Designing a minibinder for a Campylobacter PIN domain protein

A protein surface that mixes oily side chains with charged ones sets a binder an awkward task. Covering the oily parts is favorable, but any charge covered along with them loses its water and needs a new partner. This site on a PIN domain-containing protein from Campylobacter is such a surface, with leucines and aromatic rings lying among lysines, an arginine and several acids.

The target sequence, which may be one domain of the protein, is: MNTLIFDTSLVITKLARALAYKEAKKDKSKVDFYINLFKRQITNSIKLTEHFKQRVEQRFEALEADLLSCAISRSIRNTSPLSMGAEYHIAKTQKYLDNESNIVVVLERQGEFGAVLVTTYKRGEENLLSDEELSDLRKRGVL

The starting design is a helical minibinder of 73 residues: SESARAIIKRIMYAFWYVENNPFEGEHGERIQELVDEIEATGHKYVEADEAAAEEYLEELRELVDELEEAMAQ

This is the structural model for those sequences.
Amino acid sequence: MNTLIFDTSLVITKLARALAYKEAKKDKSKVDFYINLFKRQITNSIKLTEHFKQRVEQRFEALEADLLSCAISRSIRNTSPLSMGAEYHIAKTQKYLDNESNIVVVLERQGEFGAVLVTTYKRGEENLLSDEELSDLRKRGVL
Amino acid sequence: SESARAIIKRIMYAFWYVENNPFEGEHGERIQELVDEIEATGHKYVEADEAAAEEYLEELRELVDELEEAMAQ
């Protein structure tokens, strides 16, 4: 019963909460309403393949779901190359180390909130990457 | 067209402004009606399928335009 079954809803919730609290001025009284608006706006913007889900189940335990969701949320927030006003046209694979959790997230950004999640692992456990996975990461320029 | 994030941020600012700058009389009643309509439409937007969500987002934009205009009077 230790297998992590990963679900994007945790990531979406954490990202929406972060945005709502960041964008709220002095009035926190309607934060839940704002969270729900952001959740709707970013729903379907984070893409998980069965491959990514399989790697999560292989490398993370069920008790780590919150930690992984935080790491993924921070990776999306902190890898946006566009700060303001500009349309982002080029998806580029990035490797993000979340220092708080020691989790590496590899993602391809698709706009301000969008991302395709490529793979994830704990720093120091790179020996668990498959040969196919290593080849793909080398082609993406992040190994 | 205006992004969903931009519309949401406008709603957040307008609601903060109304809370901190009370309006009275019939003008205040109209502003409260707009706030209520935005909340109701926002709930519909949250629950809508993708086609309907686009329509509700445009409705939110129009309501926010009206609220911002009313707040400026």

Every structure and outcome here is a computed prediction, not a laboratory measurement. In each trial, a script makes substitutions in the binder, and the variant is compared with the running best, which at first is the starting design.

What happens with R5Y/W16D, both in the binder's first helix? Predicted affinity increases, and the pair is carried forward. Binder R5 forms salt bridges with target E23 and E112, whereas the tyrosine settles against target L19, F38, L82 and F113, a nonpolar patch that suits a ring. Binder W16 lies against target K26 and D27, while the aspartate only grazes K26. The tyrosine's packing is a plausible source of the gain, but the two effects cannot be separated.

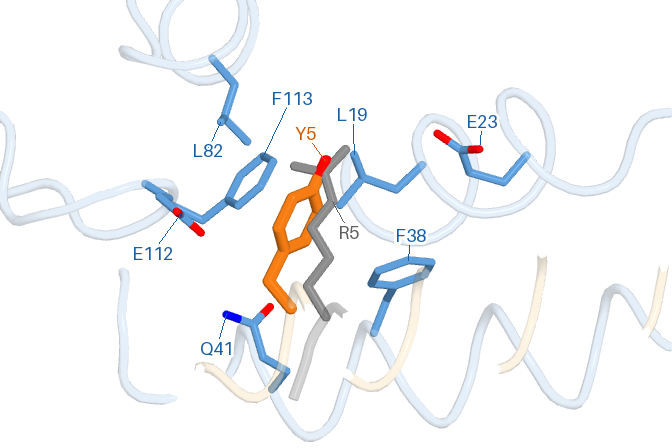
R5Y near target L19, F38, L82 and F113, with the old side chain in gray, the new one in orange and target residues in blue. Each close-up shows one of several predicted models, with close polar atoms joined by dashes; the description keeps to bonds found in a majority of the models.

How does I8V/Y45P fare? Computed binding goes down sharply, and the running best stays. Binder I8 normally touches target L37, F38 and Q41, and binder Y45, in the second helix, meets target L37 and R40. The variant has no reliable placement on the target. Valine may leave a gap, and proline, which lacks a backbone NH, may disrupt its helix.

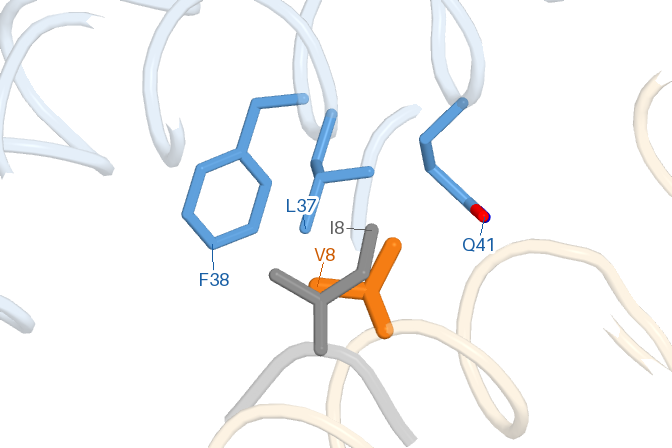
I8V beside target L37, F38 and Q41.

What about F15I/G42F, which removes a ring from the first helix and adds one to the second? The pair is predicted to impair binding severely and is dropped. Binder F15 rests on target K30, F33 and Y34, while binder G42 lies at the edge of contact with target F33 and L37. No dependable bound structure emerges, so lost packing at 15 and crowding at 42 are only possibilities.

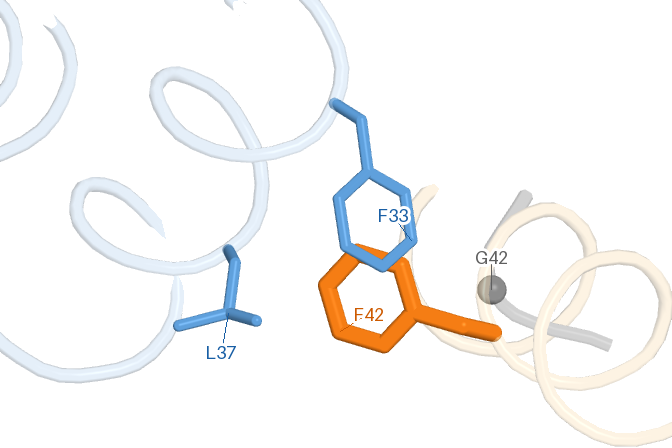
G42F with target F33 and L37.

Does M12A/Y45F make a difference? Predicted affinity is higher, and this becomes the running best. In the first helix, binder M12 reaches target A20, E23, A24, Y34 and F38, of which alanine keeps E23 and Y34. Binder F45 preserves the tyrosine's packing on target L37 and R40, though not its backbone hydrogen bond. Binder Y5 gains a hydrogen bond to target E23, so the helix may be seated differently, but the contacts do not clearly explain the gain.

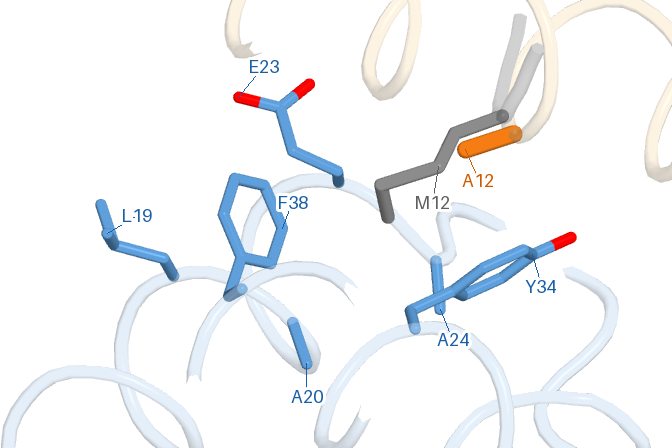
M12A among target A20, E23, A24, Y34 and F38.

What if two acids become lysines, in D16K/E39K? Predicted affinity decreases steeply, so the acids stay. In the running best, binder D16 now hydrogen-bonds to the target's loop backbone at K26 and D27, and binder E39, in the second helix, pairs with target K30. The variant cannot be placed with confidence. Lysine cannot accept hydrogen bonds as a carboxylate does, and this lysine-rich stretch of target probably repels it.

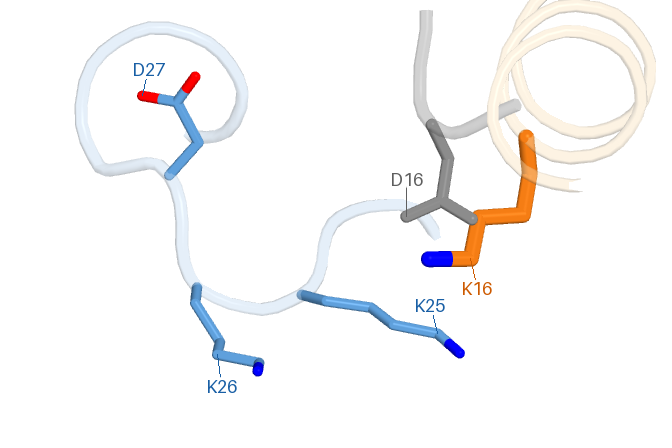
D16K at target K25, K26 and D27.

Where does E19R/V46H lead? It is expected to hurt binding badly and is set aside. Binder E19, in the first helix, sits near the like charge of target D27, yet arginine touches D27 without forming a salt bridge. In the second helix, binder V46 contacts target N36 and L37; histidine adds a hydrogen bond to the N36 backbone but leaves L37. Binder D16 also loses its bonds to the loop, and these losses may outweigh the new contacts.

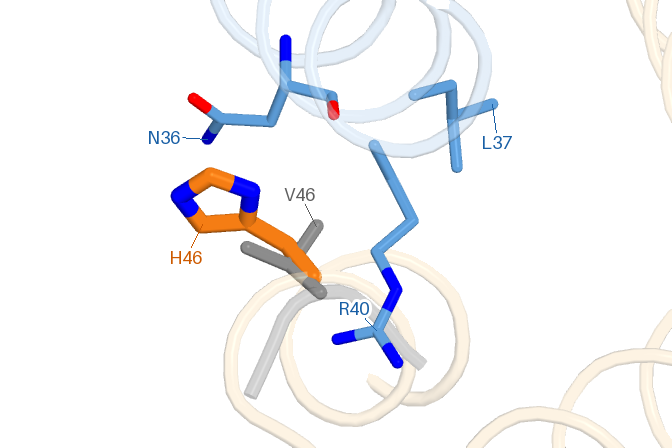
V46H next to target N36, L37 and R40.

What comes of K9Y/N20E, both in the first helix? Computed binding goes up, and both join the running best. Binder K9 touches target E23, and tyrosine extends that contact to target F38. Binder N20 hardly reaches the target loop, whereas glutamate forms a salt bridge with its K26. Binder Y5 also exchanges its hydrogen bond to target E23 for one to the backbone of target Q41, and packs against Q41 and I42. Any of these could contribute.

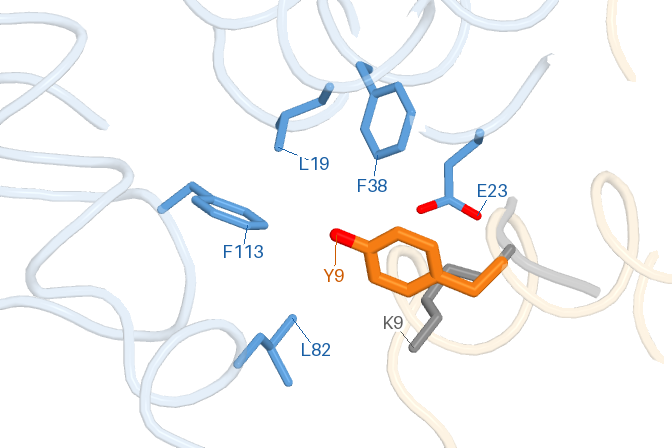
K9Y with target E23, F38 and their neighbors.

How do I11M/V46Y affect things? Predicted affinity is essentially unchanged, and neither is kept. Binder I11, in the first helix, skims target F33 and Y34, while methionine lies against target F33 and L37. Tyrosine at 46 adds target F33 and R40 to the valine's packing. However, binder F15 loses target F33 and Y34, so the new packing may simply replace the old.

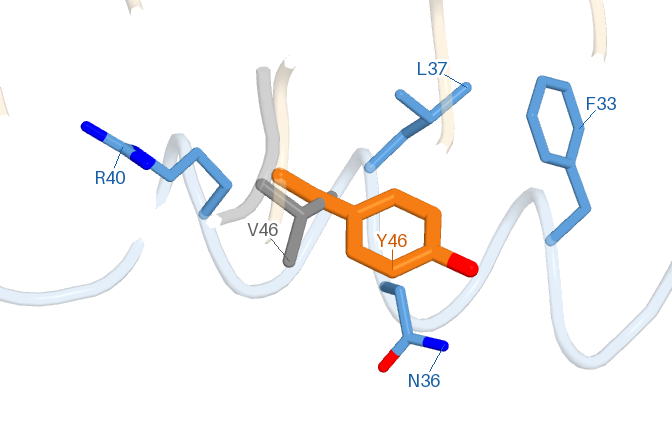
V46Y alongside target F33, N36, L37 and R40.

What is the effect of S3F/A12E? Predicted affinity is much lower, and the pair is discarded. Binder S3, in the opening loop, brushes target E112, and phenylalanine finds no lasting contact. Glutamate at 12 adds target F38 to the alanine's contacts but brings a negative charge close to target E23. Repulsion is a likely cost, and binder D16 also loses part of its hold on the loop.

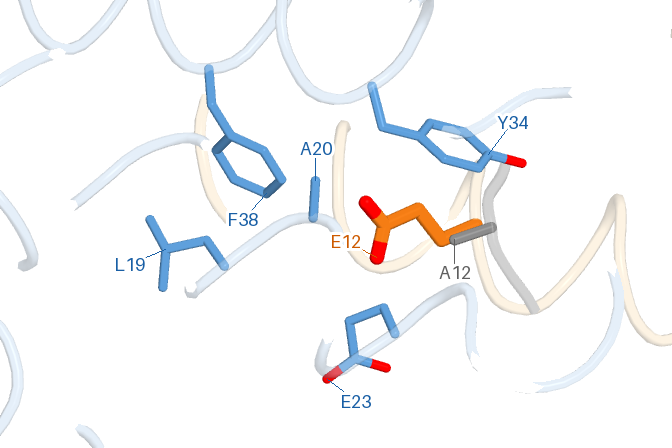
A12E near target E23, Y34 and F38.

And A12I/E20N? Computed binding holds about level, so the running best stands. Isoleucine keeps target E23 and Y34 and reaches F38 without adding a charge, while asparagine at 20 gives up the salt bridge to target K26. A gain and a loss may cancel, or both may be small.

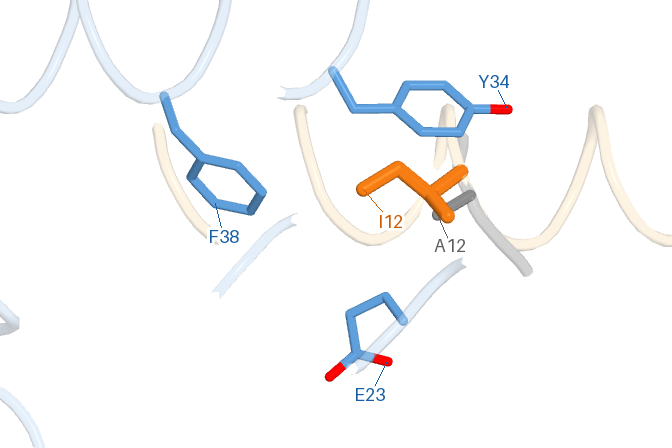
A12I with target E23, Y34 and F38.

What does D16I/A48L do? It is predicted to impair binding greatly and is not retained. Binder position 48, in a loop, bonds to target R40 through its backbone with either side chain. Isoleucine at 16 loses the aspartate's hydrogen bonds to the backbone of target K25, K26 and D27, leaving only a faint touch on target E23. That looks the likelier cause.

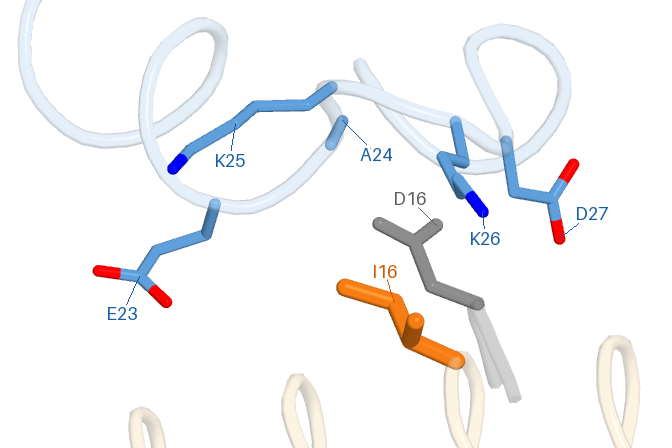
D16I beside target E23 through D27.

How does the design respond to F15E/D16S? Predicted affinity decreases, and the running best remains. Glutamate at 15 forms a salt bridge with target K30 and a hydrogen bond with target Y34, but gives up the ring's packing on target F33. Serine at 16 makes none of the aspartate's bonds to the loop. The new polar contacts apparently do not repay those losses.

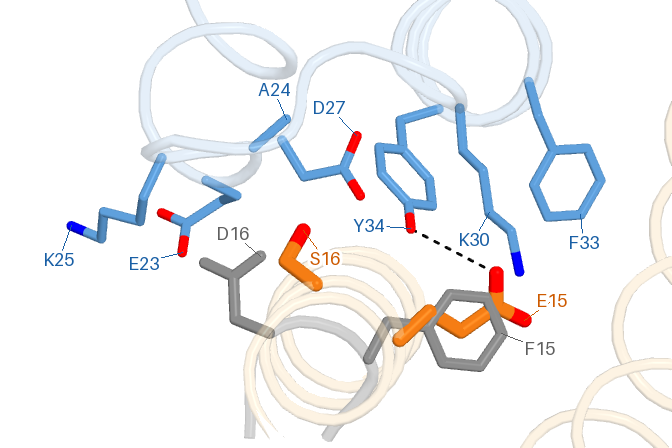
D16S and F15E among target K25, D27, K30, F33 and Y34.

Does Y5F/E50N matter? Computed binding goes down, and neither is adopted. Phenylalanine at 5 keeps most of the tyrosine's packing but has no hydroxyl to bond to the backbone of target Q41. In the third helix, binder E50 scarcely contacts target R40; asparagine hydrogen-bonds to it, while binder V46 loses its backbone bond to the same arginine. Either lost bond could be responsible.

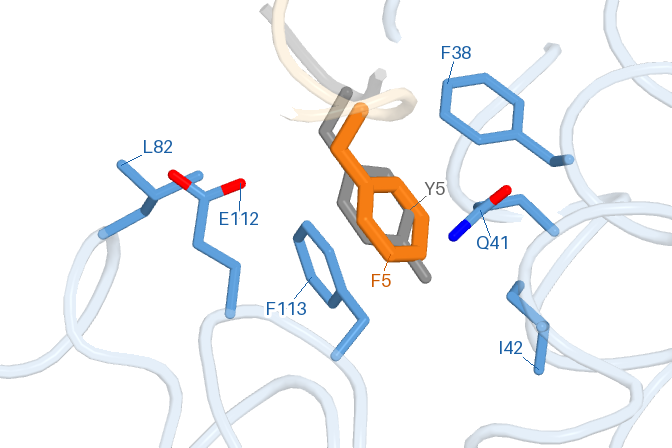
Y5F with target F38, Q41, I42 and F113.

What follows from A12L/E50R? Predicted affinity is far lower, and the variant is dropped. Leucine touches target E23 and Y34 just as alanine does, and arginine, like the glutamate before it, hardly meets target R40. Binder Y5 loses its bond to target Q41, and binder E19 loses touch with target K26. Leucine may nudge the helix, or the arginines may repel, but the contacts leave so large a drop unexplained.

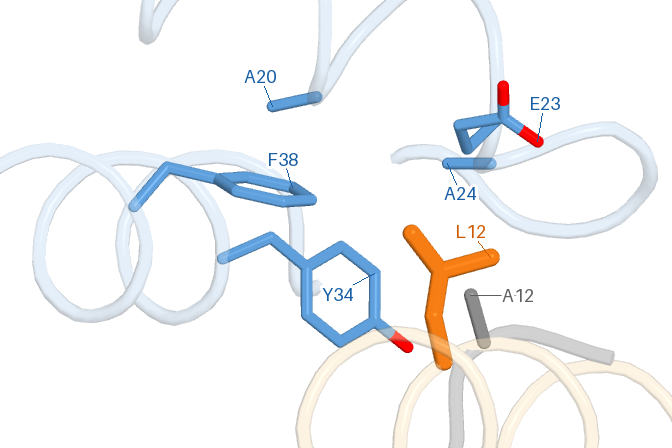
A12L near target E23, Y34 and F38.

How does S3K/F15I compare? It is expected to hurt binding substantially and is not kept. Binder position 3 goes from a marginal contact with target E112 to no steady partner. Isoleucine at 15 only grazes target K30 and Y34, where phenylalanine covers both and F33 as well. Losing the broad ring is the more plausible cause, although it is not tested alone.

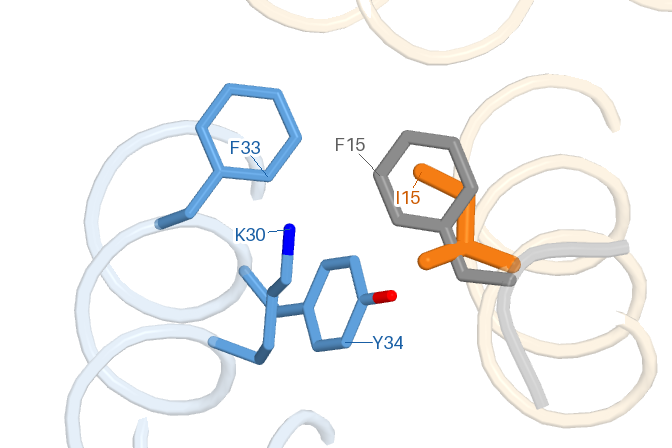
F15I facing target K30, F33 and Y34.

What happens when two side chains grow, in I8Y/F45W? Computed binding goes down a long way, leaving the running best in place. Binder I8 fits against target L37 and F38, and binder F45 against target L37, R40 and Q41. The variant has no trustworthy bound position, perhaps because larger rings overcrowd the space around L37.

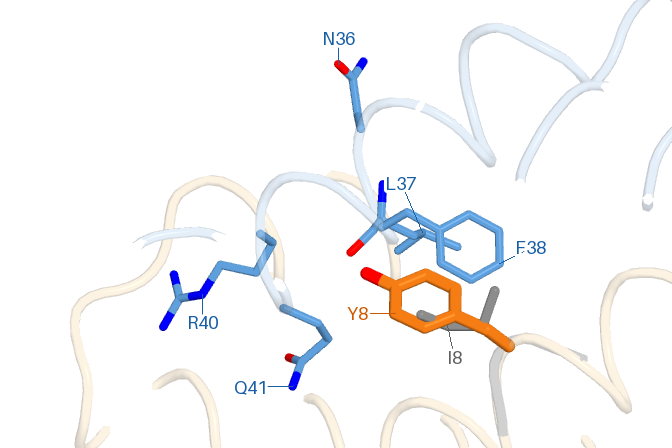
I8Y, with the variant laid onto the earlier design's pose, near target L37, F38 and Q41.

And when two shrink, in I8A/F15V? Predicted affinity decreases greatly, and both are rejected. Again no convincing complex is predicted. Alanine probably falls short of the isoleucine's partners, target L37 and F38, and valine is unlikely to span target K30, F33 and Y34 as phenylalanine does.

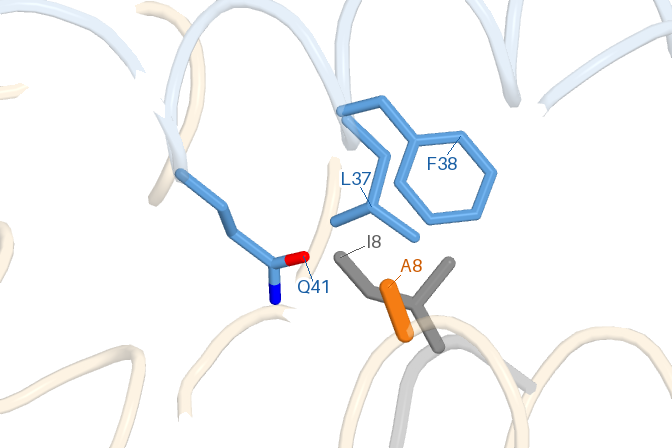
I8A with target L37, F38 and Q41.

The best design overall carries R5Y/K9Y/M12A/W16D/N20E/Y45F. Its predicted affinity is far higher than that of the starting design, and its interface is modelled with confidence.

Its sequence is: SESAYAIIYRIAYAFDYVEENPFEGEHGERIQELVDEIEATGHKFVEADEAAAEEYLEELRELVDELEEAMAQ

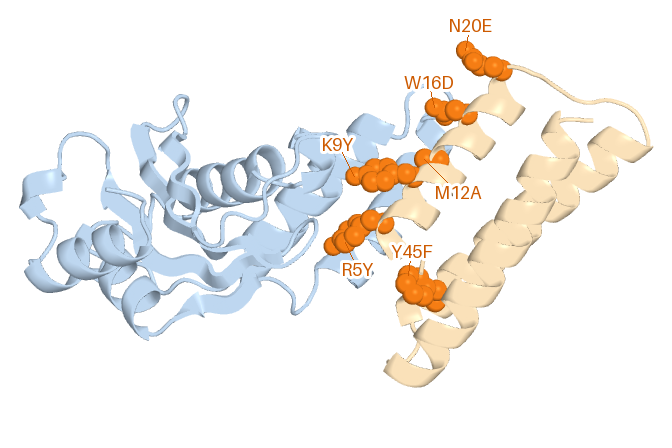
The whole final complex, with the target in pale blue, the binder in pale orange and side chains that differ from the start as orange spheres.

Because the substitutions come in pairs, the preferences of single positions are inferences. The predictions favor a closely fitted nonpolar core, with binder I8 and F45 around target L37 and binder F15 across target F33 and Y34. Beside it, they favor tyrosines at binder positions 5 and 9 against target F38, with Y5 also bonding to the target backbone. Binder position 12 suits alanine and appears to tolerate isoleucine, while variants carrying glutamate or leucine there fare poorly.

Around that core, the predictions favor acids facing the target's lysine-rich stretch: binder D16 for the loop backbone, E39 for target K30 and, less certainly, E20 for target K26. The binder's backbone at 45, 46 and 48 holds target R40. They argue against resizing binder I8, removing the ring at 15, replacing the aspartate at 16, turning interface acids into bases, or putting proline in the second helix. An added contact is worth little in these predictions when it displaces one already there.